Q: What is the target, and where does the binder sit?

A: It is a PucR family transcriptional regulator from Paenibacillus, possibly just one domain. The binder, a nanobody, is modelled against several helices and their adjoining loops.

Q: The target sequence is: MRRLWQRFAQEDKSGELQQTLQAYYEENGEQRRIAERLAIHRNTLRYRLQRIHEATGKDPKHFRDLYTLMTARWLSALGDKENGSSV

The starting nanobody is: QVQLVESGGGLVQAGGSLRLSCAASGSTSGIYSMGWYRQAPGKQRELVAVIFSDGTTDYADSVEGRSTISSDNAKNTVYLQLSSLKPEDTAVYYCNAEGRADGTRYGVGSYWGQGTQVTVSS

Folding the sequences together gives this model.
Amino acid sequence: MRRLWQRFAQEDKSGELQQTLQAYYEENGEQRRIAERLAIHRNTLRYRLQRIHEATGKDPKHFRDLYTLMTARWLSALGDKENGSSV
Amino acid sequence: QVQLVESGGGLVQAGGSLRLSCAASGSTSGIYSMGWYRQAPGKQRELVAVIFSDGTTDYADSVEGRSTISSDNAKNTVYLQLSSLKPEDTAVYYCNAEGRADGTRYGVGSYWGQGTQVTVSS
Repeated sequence: MRRLWQRFAQEDKSGELQQTLQAYYEENGEQRRIAERLAIHRNTLRYRLQRIHEATGKDPKHFRDLYTLMTARWLSALGDKENGSSV
Repeated sequence: QVQLVESGGGLVQAGGSLRLSCAASGSTSGIYSMGWYRQAPGKQRELVAVIFSDGTTDYADSVEGRSTISSDNAKNTVYLQLSSLKPEDTAVYYCNAEGRADGTRYGVGSYWGQGTQVTVSS
């Protein structure tokens, strides 16, 4: 899971996919609210969700996959904080 | 990488019109969409209009019926025609392109121009 997240993060250099995933979680998967929050078109949201799915093998629209992705994100953030103690 | 250069902003009277232009250069073959966003002082950046690689367009409710997005010459340049301008249209207008990020298999690149000021006087 950590290695999957590291590869995904390396693919997502701009951070746009990670921001989209976070918004998906915080808005309870309500795509209209996510698109509004990110100030993007619904087709752009669909495109980004597809890229997340292709990059990770996990589809955020399915709760178990979203939970797996969010857990990986949170564990990676905790690990980075411990490893990069200067921040 | 994609570079975007906007032009066409300025000061205009209410009821007037402007045409904004955005020229894209660099790695443009992976572009999925191009569009226009705007941000007024103290407000969140909002979508104005978007054109997708399949030619589909869409508009924010606030400008629908008063704006037209179009592309030219292999979709490397997009235009936003704004008409019946209102003081509330005053904002910095940004061109955006989104598509596959260079050097990645699945990454997304979201690229922004420098912004062009549109000011509508009452």

How should I read the results?

A: All structures and outcomes come from computation, not experiment. Nanobody numbering is sequential along the chain.

Q: In CDR3, the binder's Thr104 rests against the target's Glu11. Would T104K outcompete the starting design?

A: No, it is predicted to lose badly, and no reliable pose emerges. Despite the nearby acid, a long lysine may not fit.

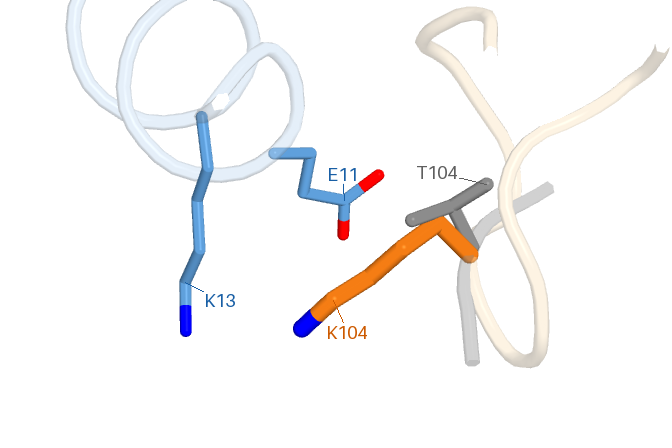
T104K beside the target's Glu11 and Lys13, with the old side chain gray, the new one orange and target residues blue. Throughout, dashed lines are the polar contacts of just the one model drawn; the text counts only contacts that most of the models share.

Q: Ser33 in CDR1 grazes the target's Thr44. How does S33E rank against the start?

A: It is predicted to bind more strongly and becomes the running best. Glu33 packs and hydrogen-bonds with Thr44, probably thanks to its longer reach. The binder's Tyr37 also engages the target's Ala39, while the binder's Tyr32 loses a hydrogen bond.

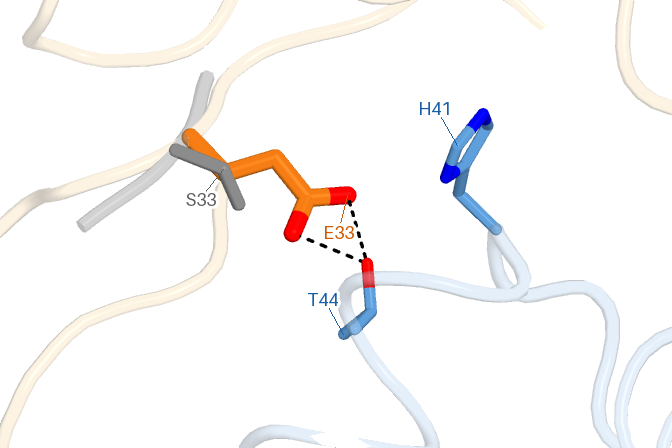
S33E with the target's His41 and Thr44.

Q: Does T104W, replacing the threonine against the target's Glu11, tighten the hold?

A: No, the predicted grip loosens greatly. Trp104 lies on the target's Lys13 instead, and the binder's Arg105 and Tyr106 lose contacts with Glu11. As with lysine, size seems the problem.

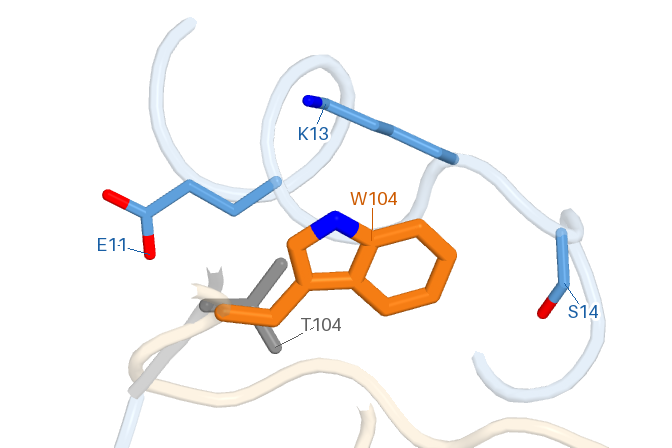
T104W with the target's Glu11, Lys13 and Ser14.

Q: Gly107 in CDR3 just brushes the target's Glu11. Does the binder attach better after G107Q?

A: No, far less well in the prediction, with no dependable pose. The loop may need glycine's small size or backbone freedom.

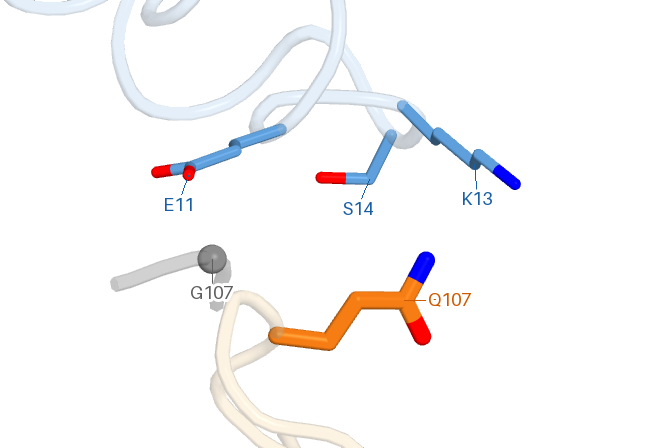
G107Q with the target's Glu11, Lys13 and Ser14.

Q: The binder's Glu33 hydrogen-bonds to the target's Thr44, and its Thr104 touches Glu11. What would you expect from E33N with T104K?

A: Much weaker predicted binding, without a settled pose. T104K did that alone, so this says little about asparagine.

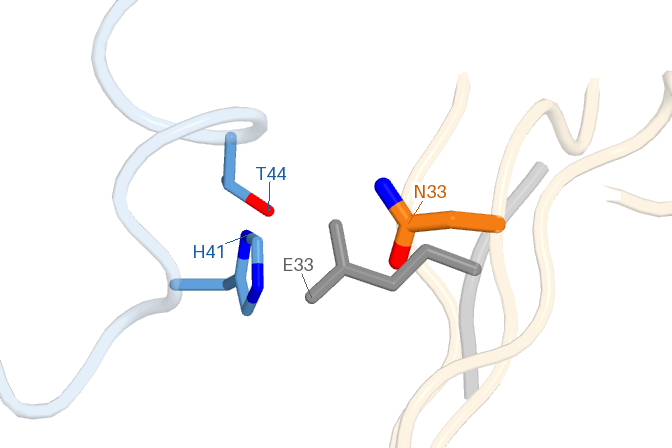
E33N with the target's His41 and Thr44.

Q: Val108 in CDR3 packs against the target's Glu16 and Leu17, its backbone bonding to Ser14. Does V108N affect binding?

A: Yes, predicted binding weakens sharply and the pose becomes uncertain. A polar amide probably suits the greasy leucine poorly.

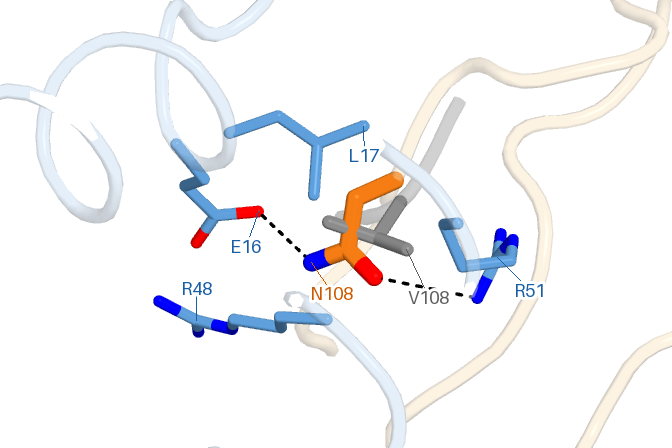
V108N with the target's Glu16, Leu17, Arg48 and Arg51.

Q: Tyr106 in CDR3 lies on the target's Glu11, Glu54 and Ala55, with a backbone bond to Glu11. Would Y106V outcompete the running best?

A: No, it is expected to lose. Valine still touches Glu11 and Ala55 but gives up Glu54 and the backbone bond, apparently without enough in return.

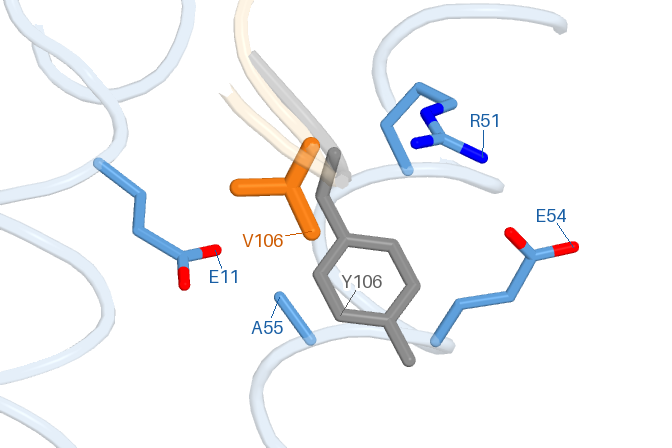
Y106V with the target's Glu11, Arg51, Glu54 and Ala55.

Q: Glu98 in CDR3 touches the target's Thr44 and forms a salt bridge with Arg48. Which binds more strongly, E98Q or the running best?

A: The variant, by prediction, so E98Q joins S33E. Glutamine keeps Thr44 and hydrogen-bonds to Arg48, while the binder's Trp112 meets the target's Ala39. A neutral amide may be cheaper to bury, though the contacts don't settle why it wins.

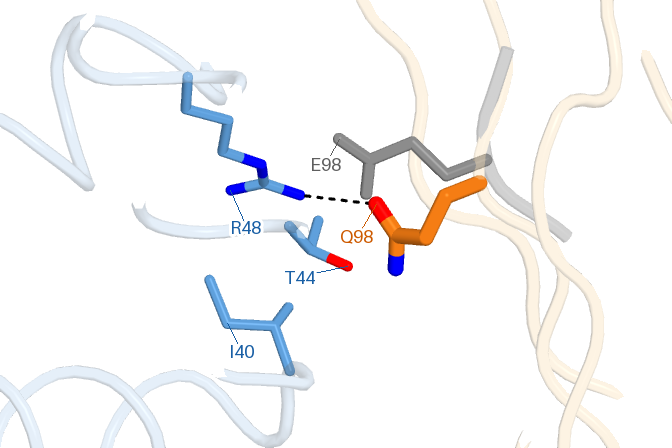
E98Q with the target's Ile40, Thr44 and Arg48.

Q: Asp58 in CDR2 packs and hydrogen-bonds with the target's His41 and pairs with Arg42, while Ala101 in CDR3 has no lasting contact. Does D58G with A101I hold more tightly?

A: No, the modelled grip is far looser. Gly58 hardly reaches His41, and Ile101 only skims the target's Lys13 and Ser14. Losing aspartate's bonds is a likely cause, but neither edit is isolated.

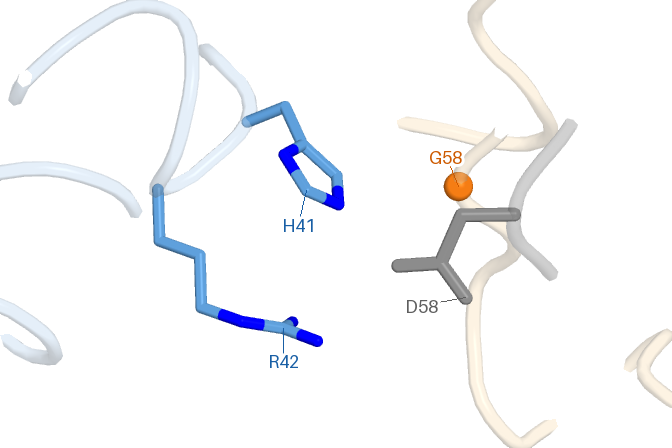
D58G with the target's His41 and Arg42.

Q: Val50 in CDR2 sits against the target's His41, and Gly109 in CDR3 grazes Ser14 and Glu16. Does V50R with G109F attach better?

A: No, it is predicted to attach far less well and finds no convincing pose. Arginine may crowd His41, but either enlargement could be responsible.

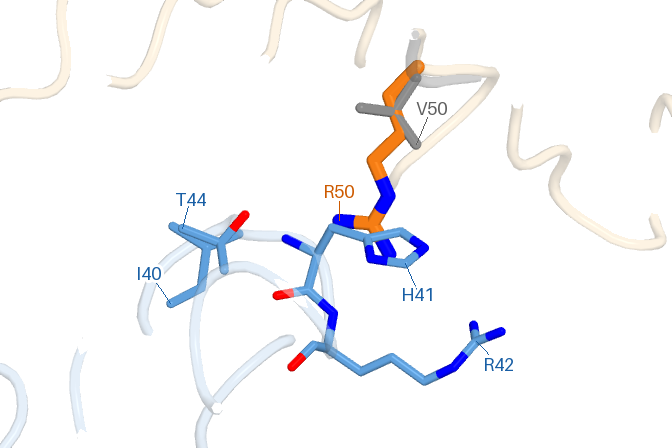
V50R, with the variant laid onto the earlier design's pose, beside the target's Ile40, His41, Arg42 and Thr44.

Q: What should D58W do, replacing the aspartate that holds the target's His41 and Arg42?

A: It is expected to weaken binding greatly, leaving no trustworthy pose. Tryptophan is bulky and cannot supply the acid's interactions.

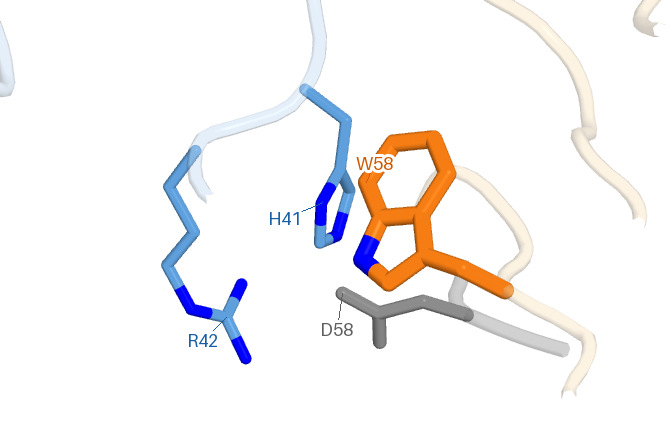
D58W with the target's His41 and Arg42.

Q: In CDR3, Arg100 brushes the target's Tyr47, and Gly109 brushes Ser14 and Glu16. Does R100P with G109R affect binding?

A: Yes, predicted binding improves, and both edits are kept. Pro100 makes no lasting contact, while Arg109 rests on Ser14. The binder's Arg105, Val108 and Ser110 gain contacts with the target's Arg51, Arg48 and Glu16, respectively. Proline may stiffen the loop, but the credit cannot be divided.

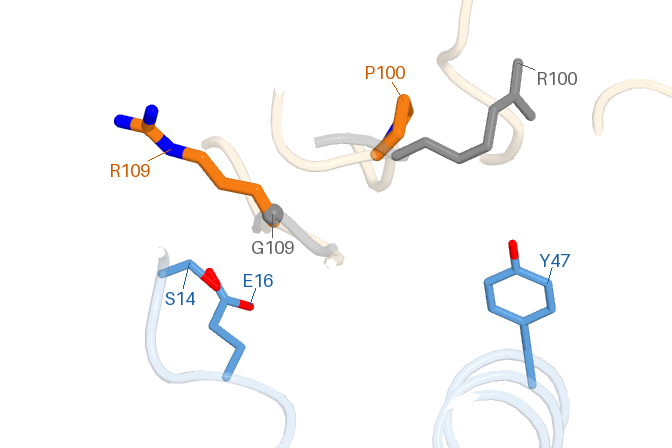
G109R and R100P with the target's Ser14, Glu16 and Tyr47.

Q: Phe52 in CDR2 lies against the target's His41 and Asn43. Would F52Y beat the running best?

A: No, it is predicted to lose. Tyrosine hydrogen-bonds to both but stops packing against His41, suggesting that the ring's fit matters more than the added bonds.

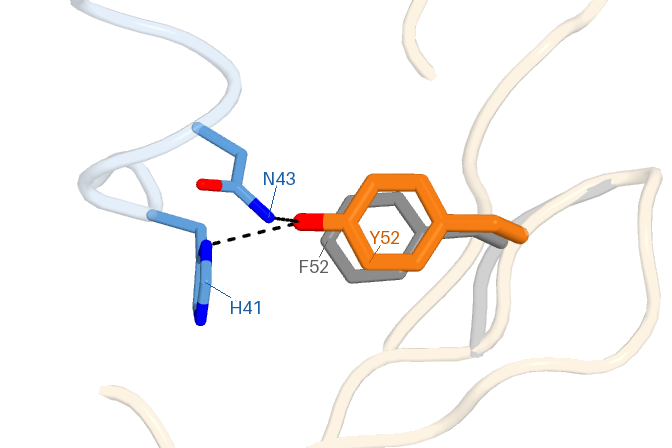
F52Y with the target's His41 and Asn43.

Q: The binder's Tyr106 covers the target's Glu11, Glu54 and Ala55, and its Gly107 grazes Glu11 and Leu17. How does Y106W with G107K rank?

A: The running best is predicted to be much stronger. Trp106 trades Glu54 for Leu17 and Arg51, and Lys107 finds no steady partner. The binder's Arg105 gains a salt bridge to Glu11 but loses its backbone bonds to Glu11 and Arg51. Given G107Q, losing glycine is suspect, though tryptophan may contribute.

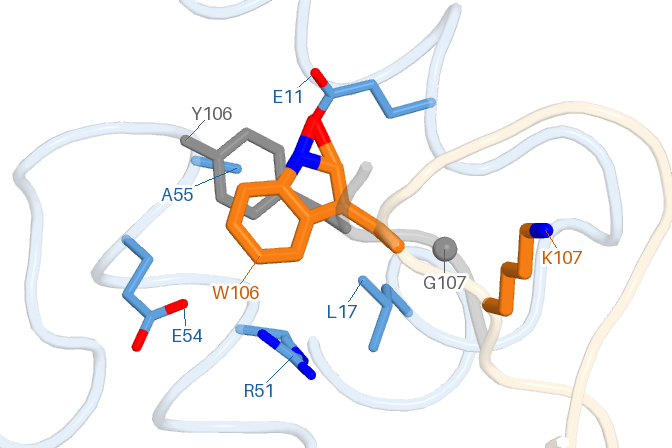
Y106W and G107K with the target's Glu11, Leu17, Arg51, Glu54 and Ala55.

Q: Does Y106D, replacing that same tyrosine, hold the target more tightly?

A: No, the predicted grip stays similar, so tyrosine remains. Asp106 forms a salt bridge and a backbone bond with the target's Arg51. These may offset the lost packing, the like charge of nearby Glu11 and the lost backbone bonds of the binder's Arg105.

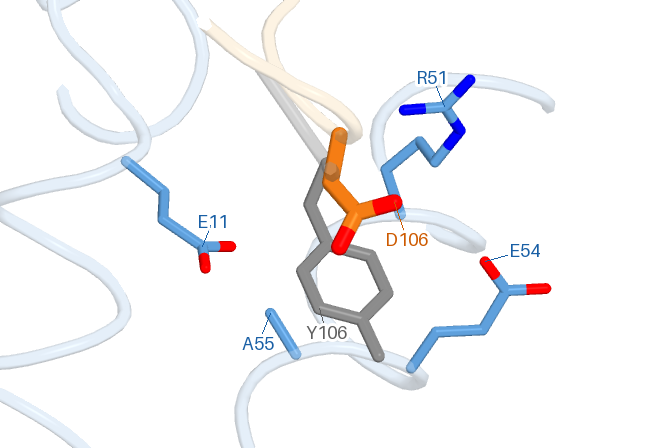
Y106D with the target's Glu11, Arg51, Glu54 and Ala55.

Q: The binder's Asp58 still packs and hydrogen-bonds with the target's His41. Does D58Y attach better?

A: No, far less well in the model. Tyrosine touches His41 without the hydrogen bond, and the binder's framework residues Tyr37 and Gln44 lose bonds to the target's backbone. The ring may displace this face.

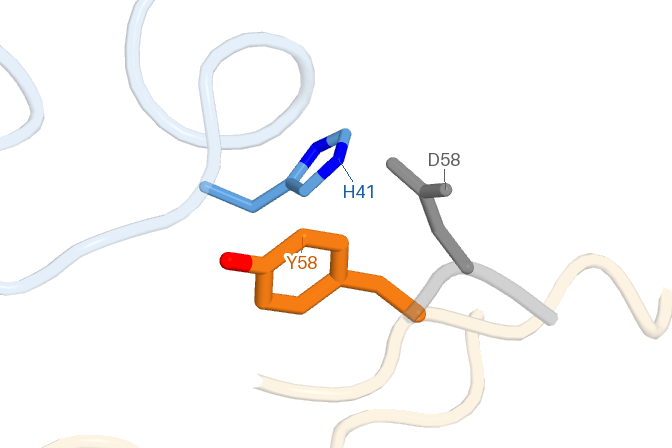
D58Y with the target's His41.

Q: Which design is best overall?

A: The one carrying S33E, E98Q, R100P and G109R. It is predicted to bind far better than the start, with a confidently modelled interface.

Its sequence is: QVQLVESGGGLVQAGGSLRLSCAASGSTSGIYEMGWYRQAPGKQRELVAVIFSDGTTDYADSVEGRSTISSDNAKNTVYLQLSSLKPEDTAVYYCNAQGPADGTRYGVRSYWGQGTQVTVSS

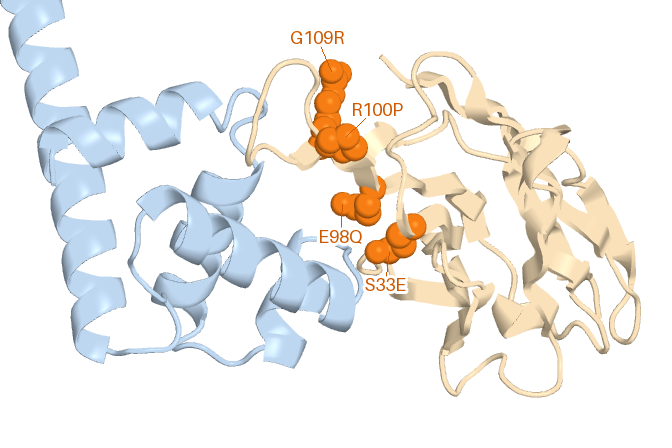
The final complex, with the target pale blue, the binder pale orange and side chains that differ from the start as orange spheres.

Q: What does this target want from a binder?

A: Around the target's His41, the predictions favor the binder's Val50, Phe52 and especially Asp58, with framework Tyr37 bonding to the target's backbone. They favor glutamate at binder position 33 to reach the target's Thr44, and neutral glutamine at 98 facing Arg48.

In CDR3, they favor compact Thr104, glycine at 107, hydrophobic Val108 against the target's Leu17, and Pro100 together with Arg109. Position 106 takes tyrosine for packing or aspartate for the target's Arg51. They disfavor large side chains at 58, 104 and 107, a polar amide at 108, valine at 106 and an added hydroxyl at 52.